Designing a minibinder for the ribonuclease P protein component

The target is the ribonuclease P protein component from Campylobacterota: MSGIKGDQIDEVYRKGRKFRSPYFTLFYLPHREGLHVSPVVSKKIAKKAVVRNLIKRRLRHLGRLYFSDGKIVVVAKRDLSGVEFQKLEEEFKKIVTKID

The starting binder is: MLSKEEIELLLDIGAKLMRIMYESDRAEEFIQKLMKMNGYKSKFYKELYKKVGDITDIAEDIIDELMEKIEKAQ

Modelled complex:
Amino acid sequence: MSGIKGDQIDEVYRKGRKFRSPYFTLFYLPHREGLHVSPVVSKKIAKKAVVRNLIKRRLRHLGRLYFSDGKIVVVAKRDLSGVEFQKLEEEFKKIVTKID
Amino acid sequence: MLSKEEIELLLDIGAKLMRIMYESDRAEEFIQKLMKMNGYKSKFYKELYKKVGDITDIAEDIIDELMEKIEKAQ
Repeated sequence: MSGIKGDQIDEVYRKGRKFRSPYFTLFYLPHREGLHVSPVVSKKIAKKAVVRNLIKRRLRHLGRLYFSDGKIVVVAKRDLSGVEFQKLEEEFKKIVTKID
Repeated sequence: MLSKEEIELLLDIGAKLMRIMYESDRAEEFIQKLMKMNGYKSKFYKELYKKVGDITDIAEDIIDELMEKIEKAQ
């Protein structure tokens, strides 16, 4: 599934539910037609581009692992490259439980 | 205290900044490709990358401030 188109990002922020964790902020908007996961990792989070791309890939993977549908924007709040996958997984599980 | 209209306007502003943050973040990915194609030797691409990255950083900071302001009013 491709990421969210630019004009759809506005709707996710404005109408979506917001979930804060120590590692990221996740915005979720119900969308039965598919799954769109859009990670954001700024330079203040990780200076090296290779690290930012790694973090984005992990967040996309986690989104696909735990969500069957929806429009999701995931904004990293720290350098997640050193964070155990299991800890990020636990946060995604918590969010899915609150949505369901 | 924030009125309902003020909250709606702050949400509208935040939505626009979210779009800016997302698109500038994606633009950074394209600039990274250009930098790699040039063996990281182009001063122009390096400066462009830095400037666009600053847009992403600034937009994220403003979004955080707006979200906190709205949350405190609720």

All structures and outcomes here are computed rather than measured, and reflect how a prediction model rates each variant's interface.

What does Y22R do in the binder's first helix? The mutant scores below the parent sequence. Tyr22 hydrogen-bonds to the backbone of target Ile4 and rests against Ile9 and Ser38. Arginine probably suits this partly nonpolar site less well, though the mutant cannot be placed reliably.

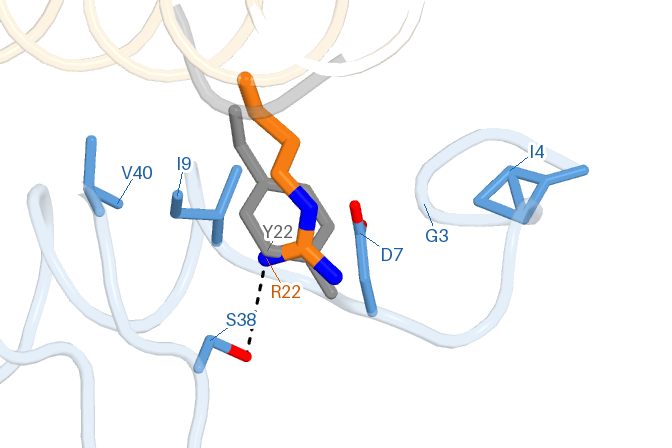
Y22R near target Ile4, Ile9 and Ser38, with the old side chain gray, the new one orange and target residues blue. The close-ups each come from a single predicted structure, whose polar contacts are dashed; the text follows the consensus of the predictions, so the two can differ.

How does E71Q fare in the second helix? It scores about level with the parent sequence, which stays. Glutamine cannot keep Glu71's salt bridge to target Arg20, so that bridge may be dispensable, but the mutant's pose is uncertain.

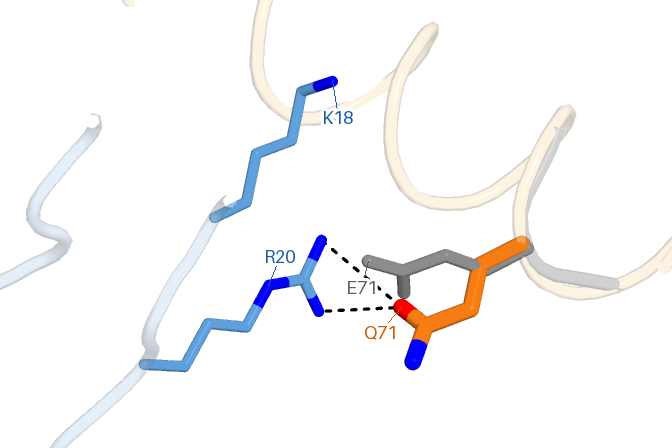
E71Q beside target Lys18 and Arg20.

What about M21R with Y49R? The pair underperforms in silico. Binder Met21 lies against target Val40 and Val75, and binder Tyr49 hydrogen-bonds to target Arg52. No dependable pose emerges, but positive charge would plausibly be unwelcome both beside valines and beside an arginine.

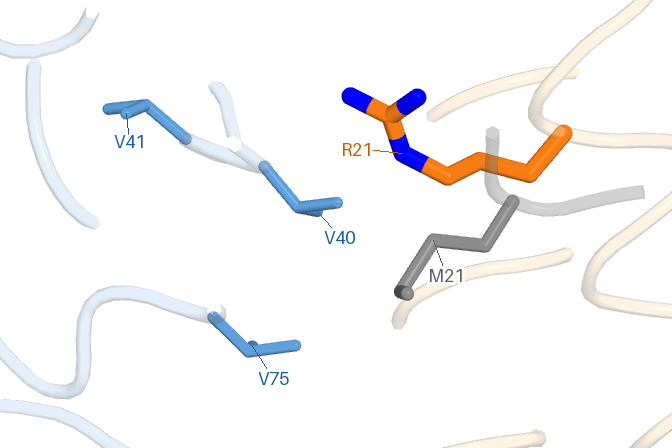
M21R with target Val40, Val41 and Val75.

What happens with M18F? The mutant scores far above the parent sequence and replaces it. Phe18 keeps methionine's contacts with target Ile9, Tyr13 and Phe27 and also reaches Val73, so the broad, rigid ring seems to fill this hydrophobic pocket better. Elsewhere, binder Asp25 gains a hydrogen bond to the backbone of target Val41, and binder Glu29 and Asp54 pair with target Arg60 and Lys43.

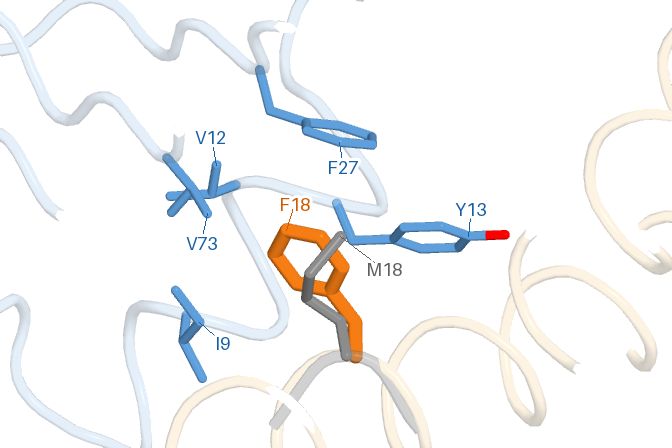
M18F among target Ile9, Val12, Tyr13, Phe27 and Val73.

How do A15P and F18I do together? They score far below the parent sequence. Binder Ala15 sits against target Asp10 and Arg14. Proline tends to disrupt a helix, and isoleucine lacks Phe18's ring, so either could be responsible. The modelled complex is too uncertain to say more.

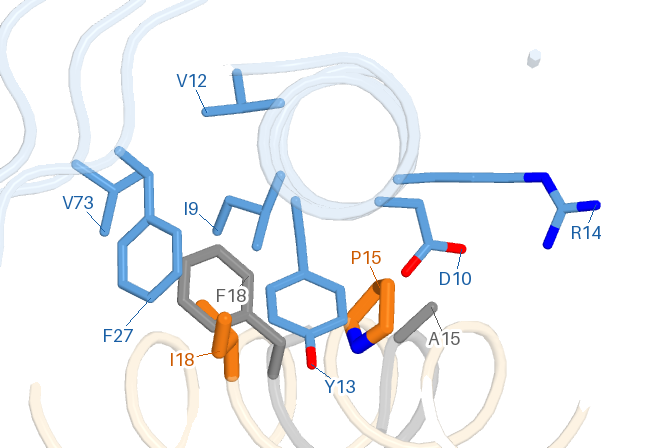
F18I and A15P with target Ile9, Asp10, Tyr13, Arg14 and Phe27.

What comes of E8K with A15L? This mutant underperforms by a wide margin in silico. Binder Lys8 loses glutamate's salt bridge to target Arg14, while Leu15 adds contact with target Tyr13. Bridges from binder Asp12 to target Arg14 and binder Lys16 to target Asp10 also vanish, although binder Arg19 now pairs with Asp10. Reversed charge, added bulk or both may unsettle this network.

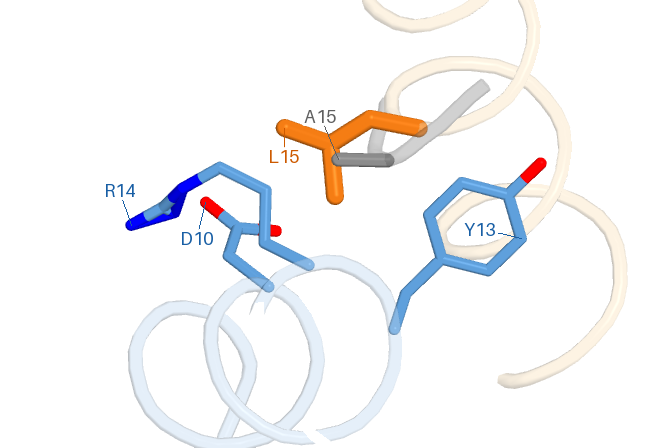
A15L against target Asp10, Tyr13 and Arg14.

Where do L11K and D25F leave the design? It scores below the parent sequence. Binder Lys11 touches target Arg14 as leucine does, but brings like charges together. Binder Phe25 lies against target Val40, Val41 and Lys56, giving up aspartate's hydrogen bond to the Val41 backbone and salt bridge to Lys56. Both edits plausibly worsen the charge match.

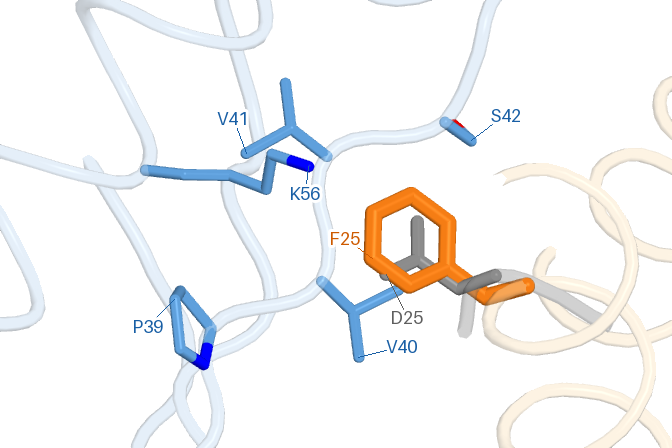
D25F with target Val40, Val41 and Lys56.

What is the effect of A15Y with D57T? The mutant scores well below the parent sequence. Binder Asp57 hydrogen-bonds to the backbone of target Lys43 and Lys44, a loop that threonine only grazes. Binder Tyr15 trades target Asp10 for Tyr13, and the salt bridges of binder Glu8, Asp12 and Lys16 disappear. Both helices lose polar contacts, so neither edit can be singled out.

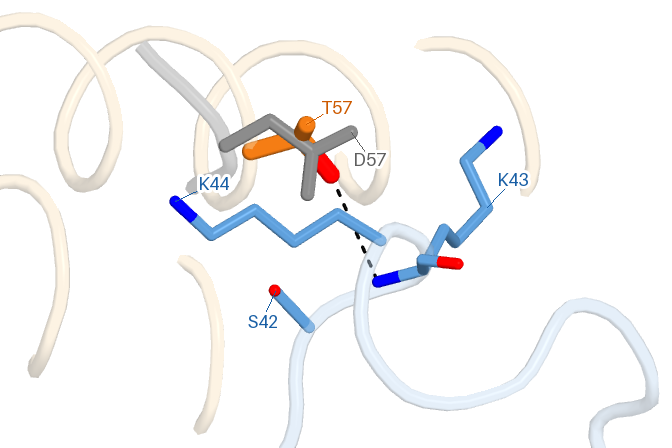
D57T beside target Ser42, Lys43 and Lys44.

What does A15P do alone? It underperforms heavily in silico. Binder position 15 shifts from target Asp10 toward Tyr13, and binder Glu8 and Lys16 lose their salt bridges. Proline may distort the helix, and the same bridges break in the leucine and tyrosine mutants, suggesting that alanine's small size also matters.

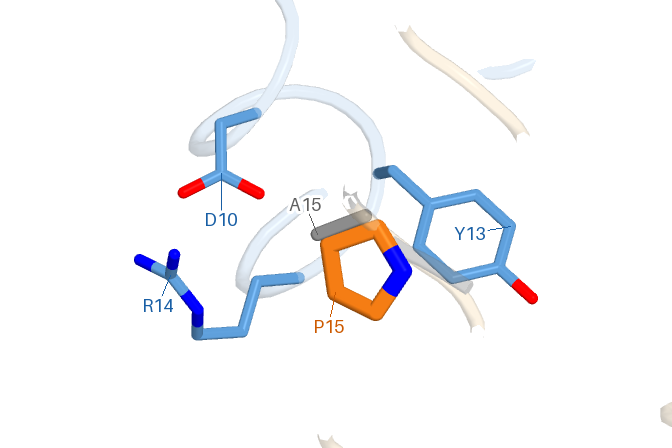
A15P with target Asp10, Tyr13 and Arg14.

How does G14Y combine with A15H? The result scores far below the parent sequence. Binder Gly14 just brushes target Tyr13, next to where Ala15 meets target Asp10 and Arg14. Rings may not fit where the helix passes so close, but there is no trustworthy pose to confirm it.

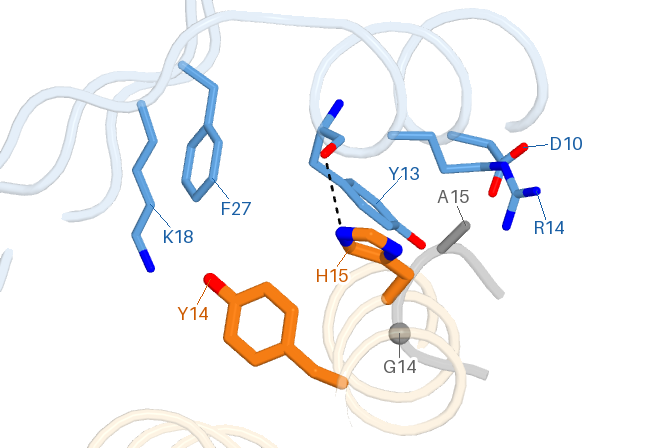
A15H and G14Y near target Asp10, Tyr13 and Arg14.

What about D12W and F18L? Together they underperform by a large margin in silico. Binder Trp12 leans on target Arg14 but cannot form aspartate's salt bridge. Binder Leu18 keeps target Ile9 and Tyr13 while losing Phe27 and Val73. The missing charge and the emptier pocket may both contribute.

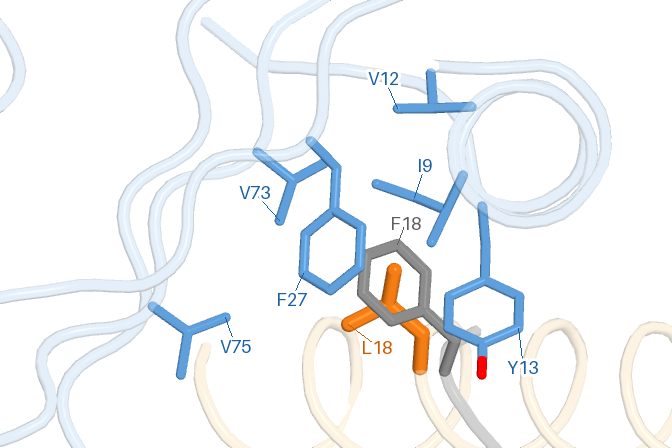
F18L among target Ile9, Tyr13, Phe27 and Val73.

What follows from F18M with E60S? The mutant scores far below the parent sequence. Binder Met18 falls short of target Val73. Binder Ser60 only skims target Lys44, losing glutamate's hydrogen bond to Ser42, contact with Val75 and salt bridge to Lys77. Undoing M18F could explain the drop by itself, so serine's share is unclear.

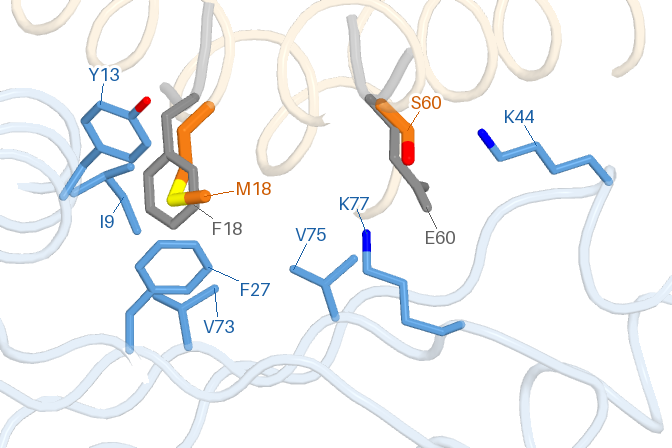
F18M and E60S with target Phe27, Lys44, Val73, Val75 and Lys77.

How do Y49D and E68D fare? The pair outperforms in silico and becomes the parent sequence. Binder Asp49 exchanges tyrosine's contacts with target Ala49 and Arg52 for a salt bridge to Lys43. Binder Asp68 pairs with target Arg20, whereas Glu68 has no steady partner. Binder Glu28 also gains a bridge to target Arg52, while binder Glu29 loses its bridge to target Arg60. Well-placed acids seem to suit this basic surface, though the credit cannot be divided between the edits.

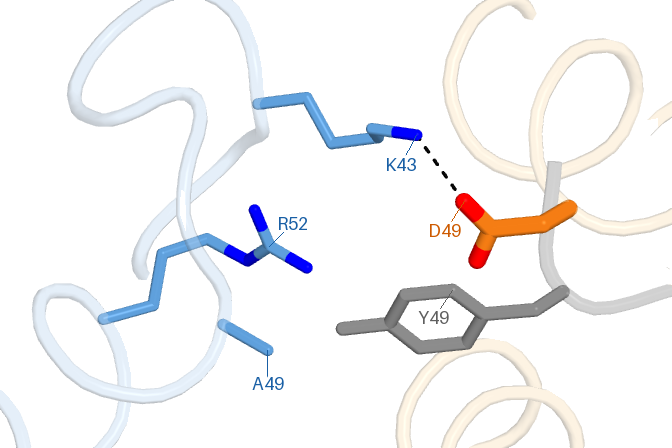
Y49D with target Lys43, Ala49 and Arg52.

What happens when K16Q joins R19L? The mutant scores well below the parent sequence. Binder Gln16 loses lysine's salt bridge to target Asp10, and binder Leu19 keeps target Gly6 but not Ile9 or Asp10. This acidic spot on the target appears to favor long, positive side chains.

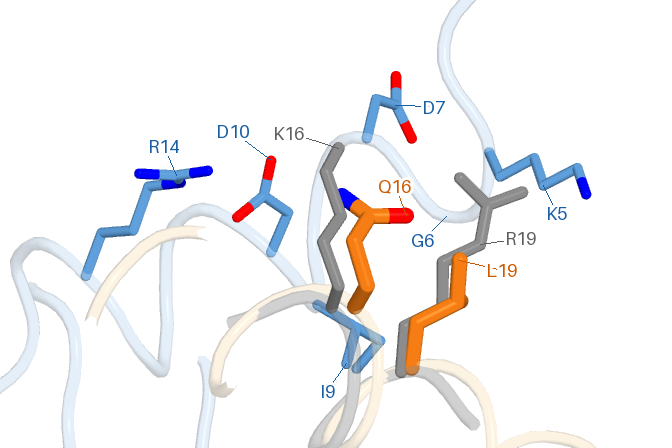
R19L and K16Q near target Gly6, Ile9, Asp10 and Arg14.

What do M21F and E29R bring? They underperform in silico. Binder Phe21 touches target Val40 and Val75 just as methionine does, so the ring finds nothing new. Binder Arg29 has no lasting contact, and losing glutamate's salt bridge to target Lys56 is one possible cause of the decline.

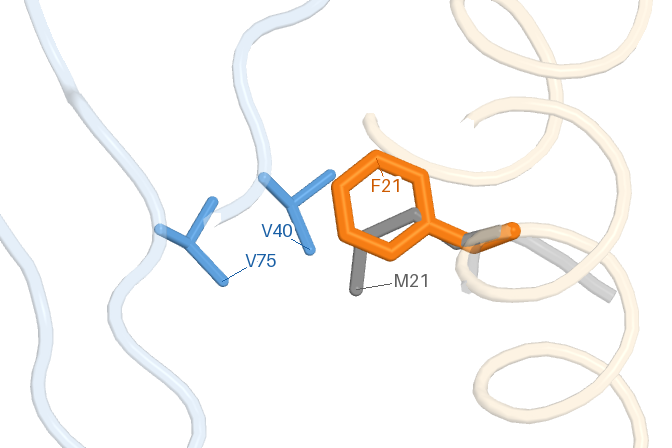
M21F against target Val40 and Val75.

How does F18I do alongside D61E? The mutant scores far below the parent sequence. Binder Glu61 preserves aspartate's salt bridge to target Lys44, but binder Ile18 misses target Val12 and Val73, both of which Phe18 now reaches. Binder Tyr22 also loses its hydrogen bond to target Ser38. The missing ring is the likelier cause.

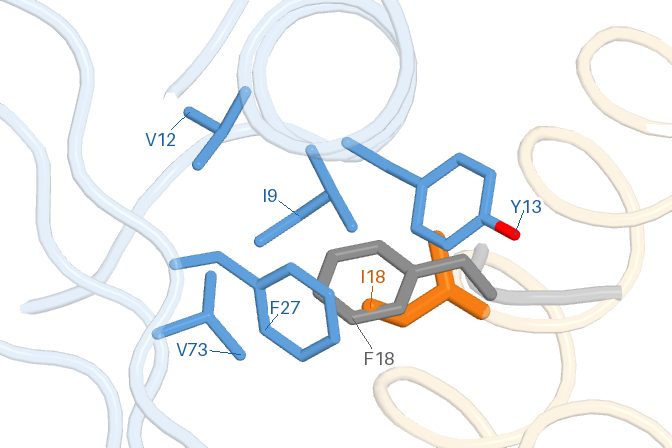
F18I among target Ile9, Val12, Tyr13, Phe27 and Val73.

What does E71R do? It underperforms in silico. A salt bridge to target Arg20 gives way to like charges at close range, and binder Met67 loses touch with Arg20. Since neutral glutamine makes little difference in the starting design, repulsion probably matters more than the lost bridge.

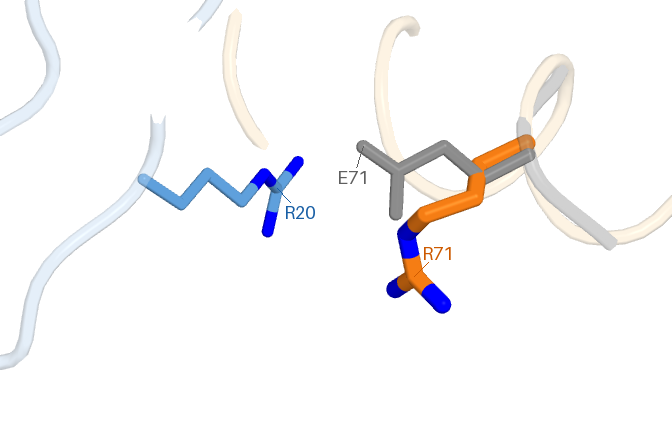
E71R beside target Arg20.

What comes of E60V with D64E? The mutant scores about the same as the parent sequence, which is kept. Binder Val60 holds on to target Val75 but drops the hydrogen bond to Ser42 and the contact with Lys44. Binder Glu64 loses aspartate's salt bridge to target Lys77. These polar contacts may be expendable, or offset by binder Tyr22 reaching target Val73 and binder Asp57 bonding to the backbone of target Lys43.

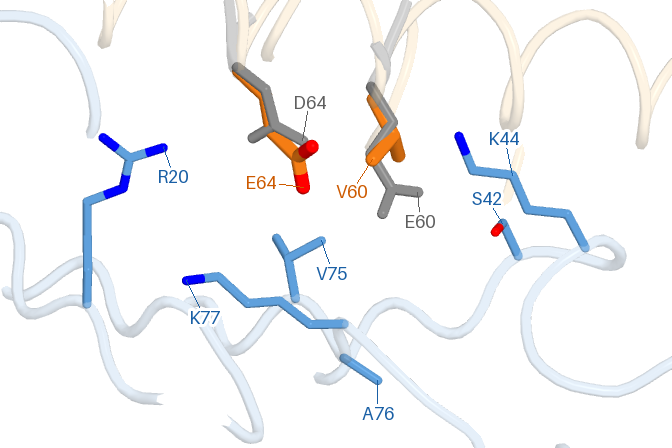
E60V and D64E with target Ser42, Lys44, Val75 and Lys77.

The best design carries M18F, Y49D and E68D, scores far above the start and has a confidently predicted interface: MLSKEEIELLLDIGAKLFRIMYESDRAEEFIQKLMKMNGYKSKFYKELDKKVGDITDIAEDIIDELMDKIEKAQ

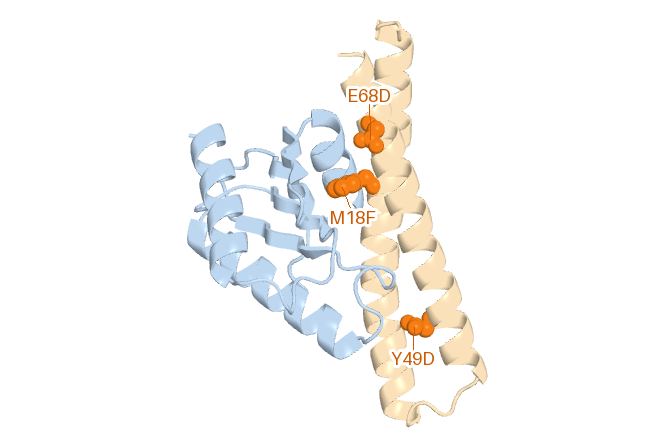
The final complex, with the target pale blue, the binder pale orange and side chains that differ from the start as orange spheres.

So what does this target want from a binder? The predictions favor a hydrophobic center on the first helix. The clearest preference is for Phe18, in the pocket of target Ile9, Val12, Tyr13, Phe27 and Val73. Nearby, they favor keeping binder Tyr22 against target Ile4 and Ser38, and binder Met21 on target Val40 and Val75. Binder positions 14 and 15 seem best left small, although only proline at 15 is tested alone.

Around that center, the predictions favor matched charges, mostly on the evidence of paired edits. Binder acids face the target's basic residues: 8 and 12 at Arg14, 25 and 29 at Lys56, 49 at Lys43, and 68 at Arg20. Binder Asp57 holds the target loop from Ser42 to Lys44, and binder Lys16 and Arg19 suit target Asp10. Binder positions 60 and 64 allow some variation, as may 71. The things to avoid are a smaller side chain at 18, proline or bulk at 15, arginine at 22, and positive charge facing the target's arginines and lysines.